Designing an antibody Fv against a DUF4258 protein

A lysine at the end of a strand, just ahead of an alanine-glycine loop, is the landmark of this site, with both antibody chains gathered around it. The target is a DUF4258 domain-containing protein from the Patescibacteria group.

Target sequence: MFYFTKYAENKFDILNKHKVFFRREQVEDAVACPDKQGRKAGLLTAEKDGVKVIYKKEEGVIKIITFYPVKNV

Starting Fv: VH: QVQLVQSGAEVKKPGASVKVSCKAFGYTSTVYLMHWVRQAPGQGLEWVGWIYSYDNDTNYAQKFQGRVTMTRDTSISTAYMELSRLRSDDTAVYYCAREELDSPDSVIWGQGTMVTVSS VL: DIQMTQSPSSVSASVGDRVTIACRASESVGDNLNWYQQRPGKAPQLLIYAASNLASGVPSRFSGSGSGTDFTLTINSLQPEDFATYYCQQYDDKEYTFGGGTKLEIK

Predicted complex (target, then binder):
Amino acid sequence: MFYFTKYAENKFDILNKHKVFFRREQVEDAVACPDKQGRKAGLLTAEKDGVKVIYKKEEGVIKIITFYPVKNV
Amino acid sequence: QVQLVQSGAEVKKPGASVKVSCKAFGYTSTVYLMHWVRQAPGQGLEWVGWIYSYDNDTNYAQKFQGRVTMTRDTSISTAYMELSRLRSDDTAVYYCAREELDSPDSVIWGQGTMVTVSS
Amino acid sequence: DIQMTQSPSSVSASVGDRVTIACRASESVGDNLNWYQQRPGKAPQLLIYAASNLASGVPSRFSGSGSGTDFTLTINSLQPEDFATYYCQQYDDKEYTFGGGTKLEIK
Repeated sequence: MFYFTKYAENKFDILNKHKVFFRREQVEDAVACPDKQGRKAGLLTAEKDGVKVIYKKEEGVIKIITFYPVKNV
Repeated sequence: QVQLVQSGAEVKKPGASVKVSCKAFGYTSTVYLMHWVRQAPGQGLEWVGWIYSYDNDTNYAQKFQGRVTMTRDTSISTAYMELSRLRSDDTAVYYCAREELDSPDSVIWGQGTMVTVSS
Repeated sequence: DIQMTQSPSSVSASVGDRVTIACRASESVGDNLNWYQQRPGKAPQLLIYAASNLASGVPSRFSGSGSGTDFTLTINSLQPEDFATYYCQQYDDKEYTFGGGTKLEIK
């Protein structure tokens, strides 16, 4: 199950102001089926389809901390 | 964009405590790690710990557990590192460094604070 | 914690030379490795992130390579302003660690 932090929920509107449009499902899919995964400061990272997601796993919940656009490969 | 300004140099006796401040000026992001890193004279960089801007969660290097406390006062955009039970080998320049979690290439450093512990 | 070993500890080189600096991690850190430059009396500055990416404003004569446990910083066509100490630093683990540093002296 996915849980978005308050900041991550607001990130959609922040990015939209800069004409960057991600759906919630895209962010969730990047975590569930990543093209690239990694770690940062004990947190987890996932990349797919031009989005990079910073998240952590807590008791069966995937907590989305933030996400941002990245260059597609 | 963001500048970090640290408090001035401190001279302390062994057994005392020191509290170093790091004030942010300019545009502020909401998701970052504030790190503290020290450097003894003529020595390399040593990571002390970080505090997470979102929930004030902290993580300290094992050697500092029980002696270091990192806090923030968001009303004045200031982070603090307090180191207790000082000893002579704690003599170092202490830096704050701000790592943005929304940008992989954004790490901004304060000017450093010299802490001298002398008997 | 993850131990970072740099070599050499110091190097002397001339303007225009190519210099390489090595960094080895005690366990895999993937590509979660930064390179920092520290000029005398100054705070460190980020040069390379994620092993191979230039930080904003860093000249293209700097490059990073490697993954896992073995990493290299390369400076092509050394300039006088490159006189500094260089540190690798891993951020894979929640406890960050730095290498011991490499002091670059220009003849």

That lysine is Lys40. Binder residues are always marked heavy or light, and unmarked residues are the target's. Numbering is sequential along each chain, following no antibody scheme. Every structure and binding change here is computed, not observed. Each round mutates the parent sequence, the best design so far, and only improvements are carried forward.

Round 1. Heavy Asp102→Leu replaces a CDR-H3 residue that hydrogen-bonds to Tyr7 and Thr66 and forms a salt bridge with Lys11. The predicted hold on the target is looser. No reliable pose emerges, but leucine presumably cannot satisfy those polar partners.

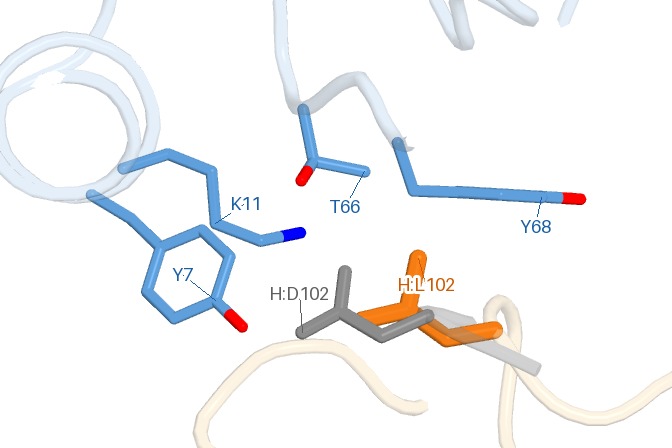
Heavy Asp102→Leu, old side chain gray and new orange, with target Tyr7, Lys11, Thr66 and Tyr68 in blue. Only one of the repeated predictions is pictured each time, with dashes for its possible hydrogen bonds; only those that persist from model to model count as bonds in the text.

Round 2. Light Asp92→Trp, in CDR-L3, replaces a salt-bridge partner of Arg39. Modelled in complex, the variant seems a stronger binder and becomes the parent sequence. Tryptophan lies against Gly38 and Arg39 and makes a main-chain hydrogen bond with Gly42, which may repay the lost charge in this particular pose.

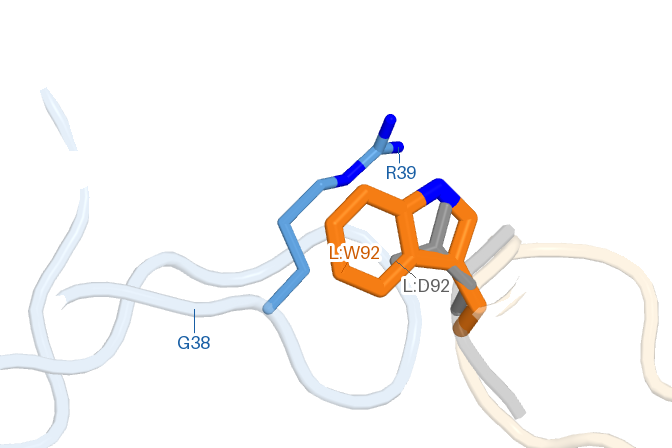
Light Asp92→Trp with Gly38 and Arg39.

Round 3. Heavy Tyr54→Phe takes the hydroxyl from a CDR-H2 ring resting on Thr5. Predicted affinity is essentially unaltered, so tyrosine stays. Phenylalanine keeps Thr5 and adds Lys63, suggesting the hydroxyl contributes little here.

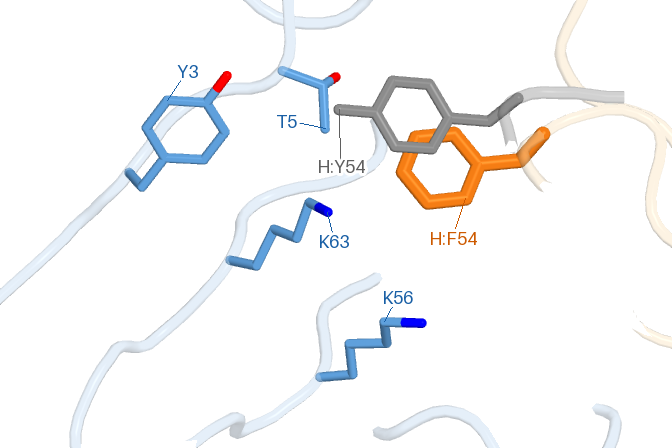
Heavy Tyr54→Phe with Tyr3, Thr5, Lys56 and Lys63.

Round 4. Heavy Leu33→Gly removes a CDR-H1 side chain grazing Ala41, while heavy Asp55→Asn neutralizes a salt-bridge partner of Lys56. The computed verdict is an impaired binder. Glycine makes no lasting contact and asparagine only brushes Lys56, though heavy Asp57 takes over that bridge. The salt bridge to Lys40 and a hydrogen bond to Ala41 also go; either mutation could be responsible.

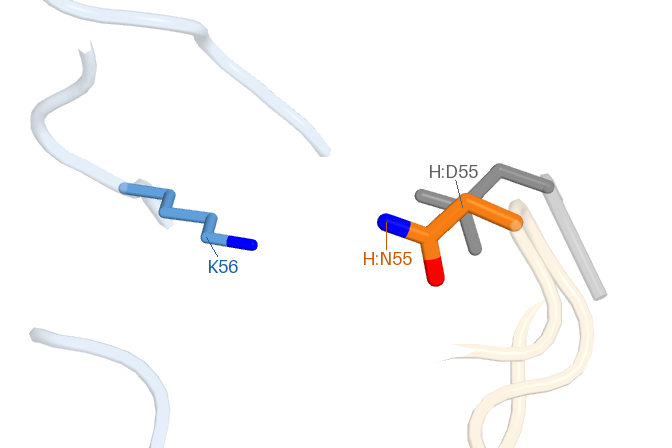
Heavy Asp55→Asn with Lys56.

Round 5. Heavy Glu99→Arg reverses a charge paired with Lys40, and light Tyr91→Arg replaces a residue that leans on Lys40 and bonds to Ala41 through its backbone. The predicted hold is far looser. There is no dependable pose to inspect, but two new positive charges beside Arg39 and Lys40 probably meet repulsion.

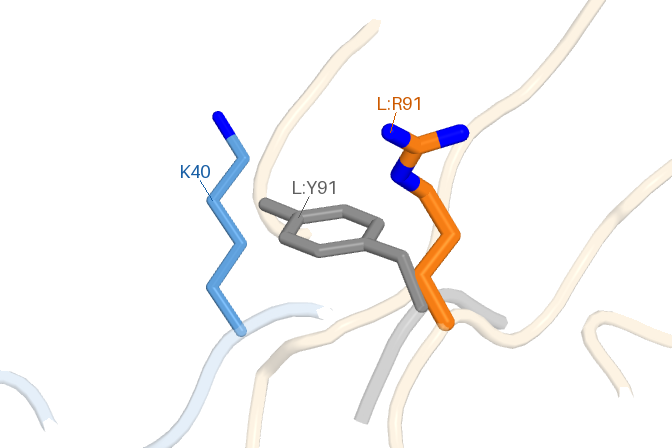
Light Tyr91→Arg with Lys40, laid onto the earlier design's pose.

Round 6. Heavy Leu33→Val shortens the side chain grazing Ala41. The modelled variant appears to bind more strongly and is kept. Valine settles against Ala41, heavy Trp50 meets Gly42, and heavy Tyr52 hydrogen-bonds to the Ala41 backbone. Heavy Glu99 trades its Lys40 salt bridge for packing, and light Tyr91 releases Lys40 and Ala41. The smaller side chain seems to let the target loop reseat.

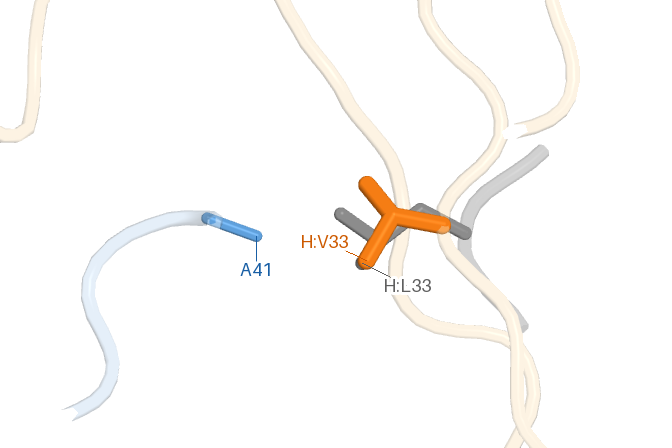
Heavy Leu33→Val with Ala41.

Round 7. Light Trp92→Asp reverts a residue now lying along Arg39, with a backbone hydrogen bond to it. Computed affinity is about the same, and tryptophan stays. Aspartate keeps both contacts and restores the salt bridge, so tryptophan's earlier advantage apparently depended on its surroundings.

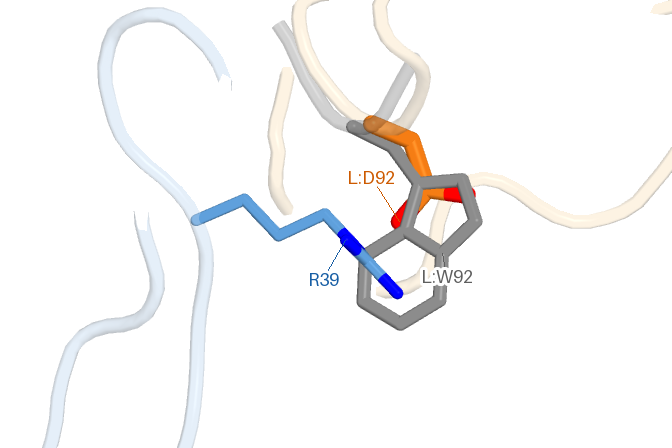
Light Trp92→Asp with Arg39.

Round 8. Heavy Ser103→Phe changes a residue whose backbone bonds to Lys40, and light Tyr91→Gln removes a ring now against Arg39. The predicted verdict is an impaired binder. Phenylalanine finds no steady partner, glutamine scarcely reaches Arg39, and heavy Leu101 leaves Leu43. Thinner packing is a plausible cause, though neither mutation is tested alone.

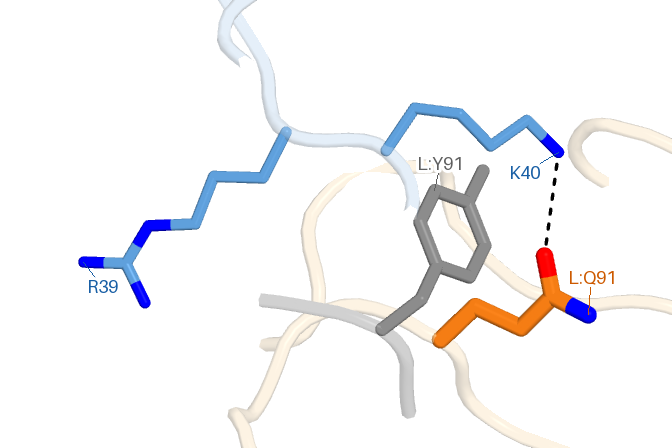
Light Tyr91→Gln with Arg39 and Lys40.

Round 9. Heavy Tyr54→Phe returns, with the tyrosine now resting on Ile65. The predicted hold is far tighter, and the mutation joins the parent sequence. Phenylalanine covers both Leu43 and Ile65, while heavy Val31 gains Thr66 and heavy Asp55 pairs with Lys56. Unlike in round 3, the ring faces hydrophobic side chains, where a hydroxyl is probably costly to bury.

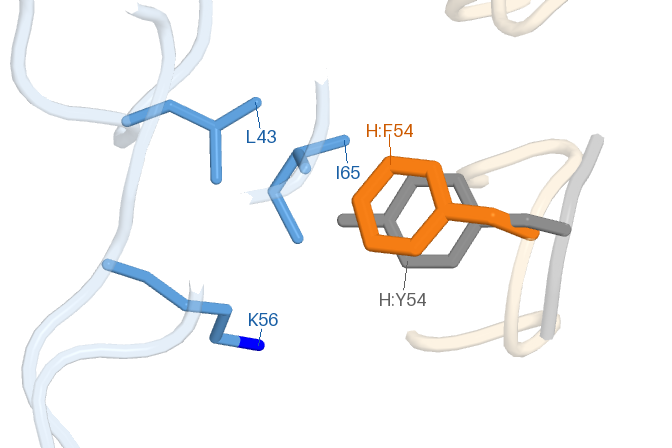
Heavy Tyr54→Phe with Leu43, Lys56 and Ile65.

Round 10. Heavy Val31→Ser alters a contact with Tyr7 and Thr66, and heavy Val33→Met one with Ala41. In the model, this seems a much weaker binder. Serine keeps only Tyr7 and methionine still meets Ala41, but heavy Phe54 loses Leu43 and light Tyr96 its bond to Ala41. Lost packing, crowding of the loop, or both may be at work.

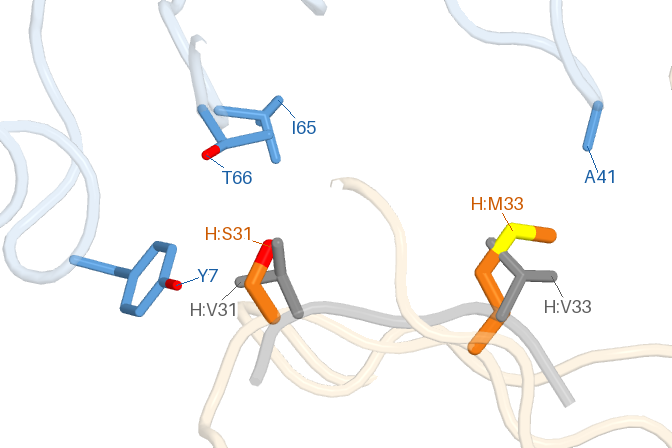
Heavy Val31→Ser and Val33→Met with Tyr7, Ala41, Ile65 and Thr66.

Round 11. Heavy Phe54→Met replaces the ring on Leu43 and Ile65, and heavy Pro104→Leu the proline against Tyr68. Predicted affinity is compromised. Methionine only skims Ile65, leucine just reaches Tyr68 and Val70, and heavy Asp55 loses its Lys56 bridge. Flexible chains may fit less snugly than the rings, though the blame cannot be divided.

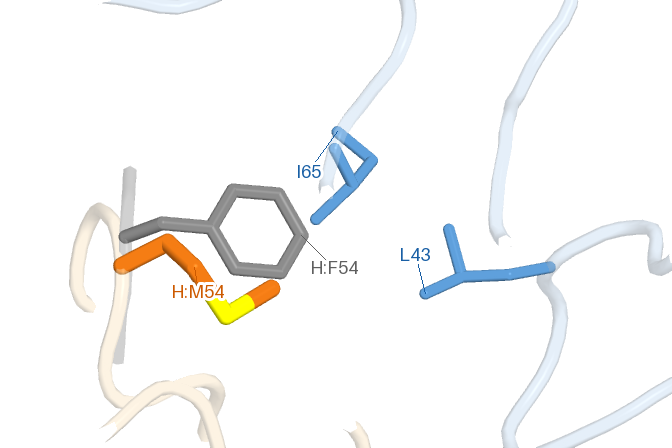
Heavy Phe54→Met with Leu43 and Ile65.

Round 12. Heavy Leu101→Tyr enlarges a CDR-H3 side chain set against Lys40 and Leu43. The model's verdict is a severely impaired binder. Yet tyrosine keeps both partners, adds Ala41 and Ile54, and hydrogen-bonds to the Ala41 backbone. The contacts do not explain the loss; the ring may simply be too bulky.

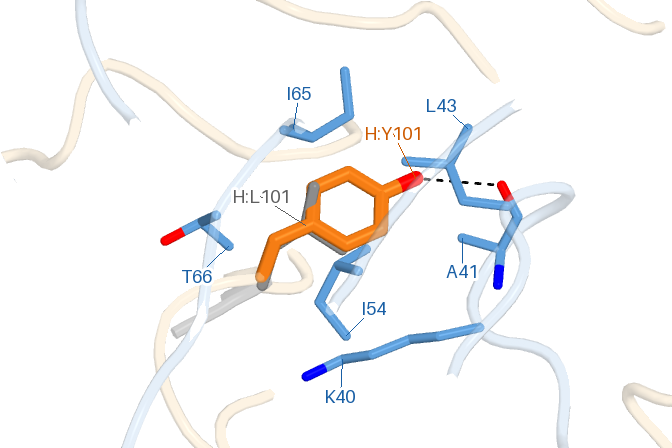
Heavy Leu101→Tyr with Lys40, Ala41, Leu43, Ile54, Ile65 and Thr66.

Round 13. Heavy Pro104→Met changes the residue against Tyr68. It leaves the predicted hold much as it was. Methionine touches Tyr68 only lightly while heavy Tyr52 gains packing with Ala41, perhaps an even exchange.

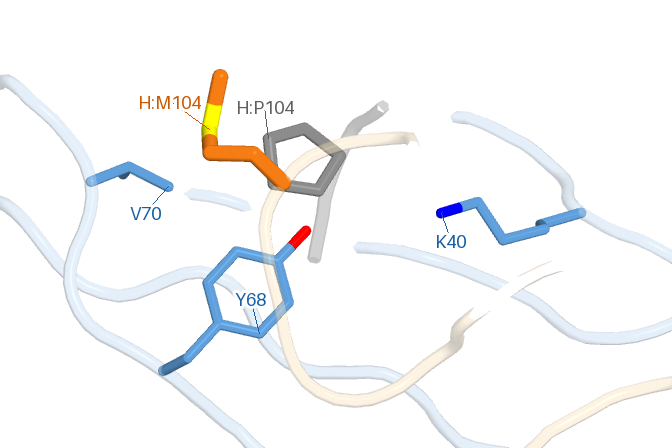
Heavy Pro104→Met with Lys40, Tyr68 and Val70.

Round 14. Heavy Ser103→Ile puts a branched side chain where the backbone bonds to Lys40. As modelled, the variant seems no different as a binder. Isoleucine loses that bond and merely brushes Lys40 and Tyr68, suggesting that little depends on this position.

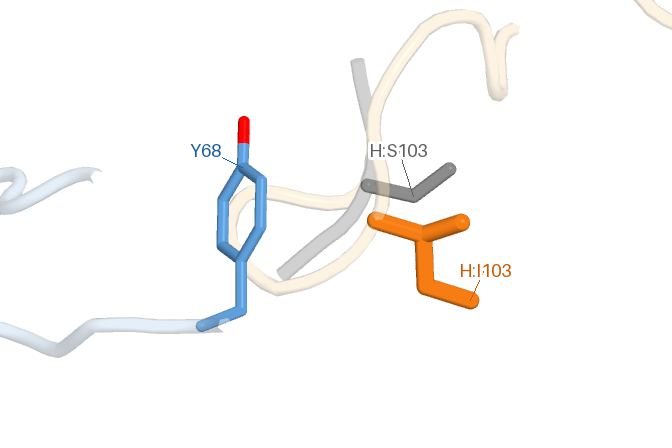
Heavy Ser103→Ile with Tyr68.

Round 15. Heavy Asp102→Met removes the carboxylate among Tyr7, Lys11 and Thr66, and light Trp92→Tyr swaps the ring on Arg39. Computed affinity is badly compromised. Tyrosine preserves the Arg39 contacts, whereas methionine abandons all three partners for Tyr68, and light Asp31 loses its salt bridge with Lys36. Given round 1, the missing carboxylate is the likelier cause.

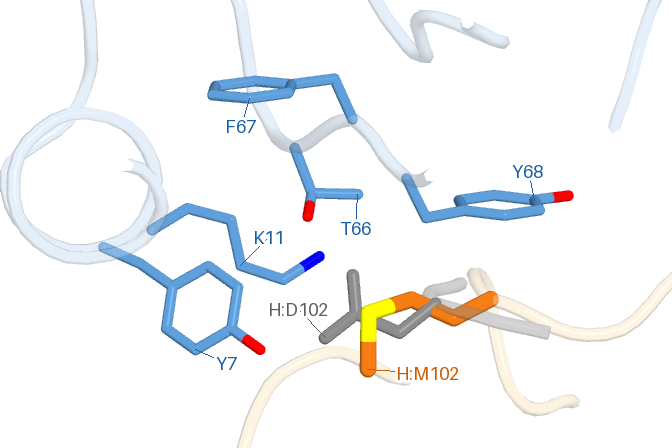
Heavy Asp102→Met with Tyr7, Lys11, Thr66, Phe67 and Tyr68.

Round 16. Heavy Leu101→Phe enlarges the residue on Lys40 and Leu43, and heavy Ser103→Trp the one backbone-bonded to Lys40. The prediction is an impaired binder. Both keep their contacts and phenylalanine adds Ala41, so no lost contact explains it. Crowding at heavy position 101 would echo round 12, but tryptophan may contribute.

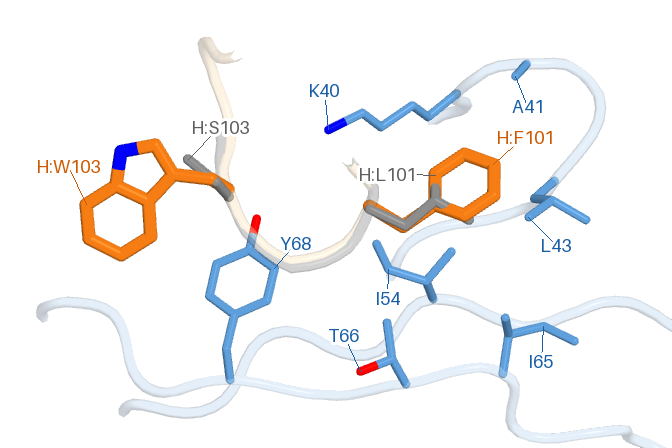
Heavy Leu101→Phe and Ser103→Trp with Lys40, Ala41, Leu43, Ile54, Ile65, Thr66 and Tyr68.

Round 17. Heavy Val31→Pro changes the residue on Tyr7 and Thr66, and heavy Glu100→Asp shortens one whose backbone bonds to Lys40. The predicted hold is tighter, and both are kept. Proline adds Ile65 to valine's partners, while aspartate only grazes Lys40. Wider packing and a stiffer CDR-H1 could explain the gain, but it belongs to the pair.

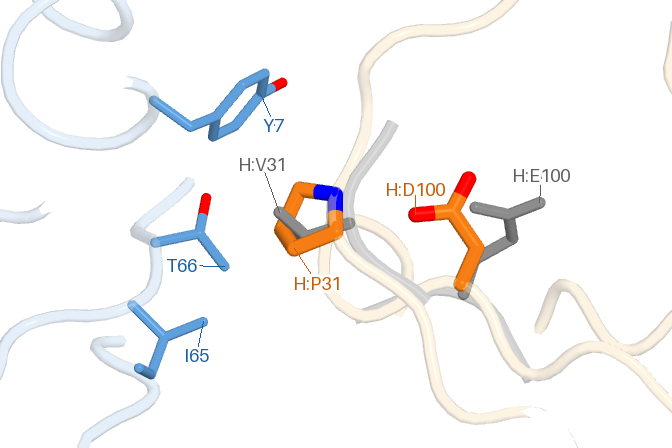
Heavy Val31→Pro and Glu100→Asp with Tyr7, Ile65 and Thr66.

Round 18. Heavy Ser103→Arg adds a positive charge at the residue bonded to Lys40. The modelled variant seems to bind no differently, so serine stays. The backbone bond persists and heavy Asp102 gains packing with Thr66; the side chain at heavy position 103 again appears to matter little.

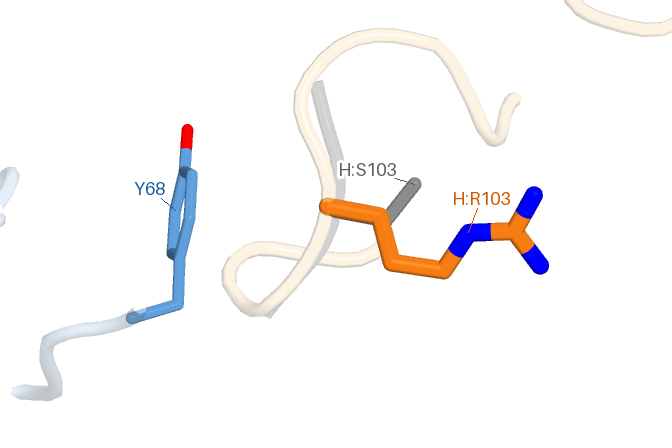
Heavy Ser103→Arg with Tyr68.

The best design comes from round 17 and carries heavy Val31→Pro, Leu33→Val, Tyr54→Phe and Glu100→Asp, with light Asp92→Trp. It is predicted to bind far better than the start, through a confidently modelled interface.

Final Fv: VH: QVQLVQSGAEVKKPGASVKVSCKAFGYTSTPYVMHWVRQAPGQGLEWVGWIYSFDNDTNYAQKFQGRVTMTRDTSISTAYMELSRLRSDDTAVYYCAREDLDSPDSVIWGQGTMVTVSS VL: DIQMTQSPSSVSASVGDRVTIACRASESVGDNLNWYQQRPGKAPQLLIYAASNLASGVPSRFSGSGSGTDFTLTINSLQPEDFATYYCQQYWDKEYTFGGGTKLEIK

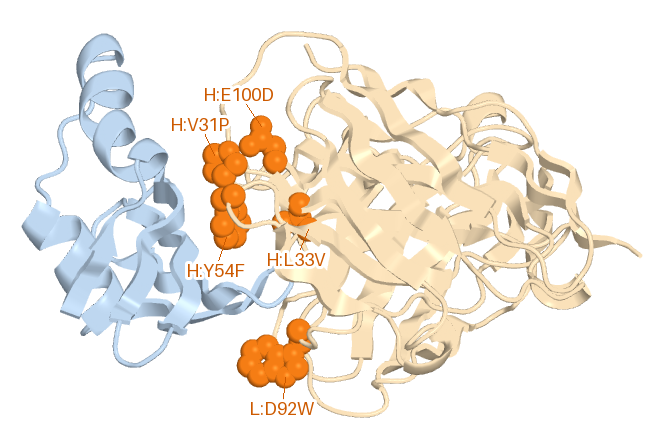
The final complex, target pale blue and binder pale orange, with side chains that differ from the start as orange spheres.

The predictions favor an aspartate at heavy 102 for the polar cluster of Tyr7, Lys11 and Thr66, surrounded by closely fitted nonpolar side chains: heavy Leu101 on Lys40 and Leu43, heavy Phe54 across Leu43 and Ile65, and heavy Val33 against Ala41. Heavy Pro31, favored together with heavy Asp100, extends that packing to Tyr7 and Thr66. Heavy Tyr52 and light Tyr96 hydrogen-bond to the Ala41 backbone, while aspartates at heavy 55 and 57 meet Lys56 and light Asp31 meets Lys36. Arg39 accepts tryptophan or aspartate at light 92, and heavy 103 and 104 tolerate some variety.

They disfavor hydrophobic replacements at heavy 102, aromatic bulk at heavy 101, and paired arginines at heavy 99 and light 91. Fit appears to count for more than added contacts, and a neutral mutation can become favorable once the pose shifts.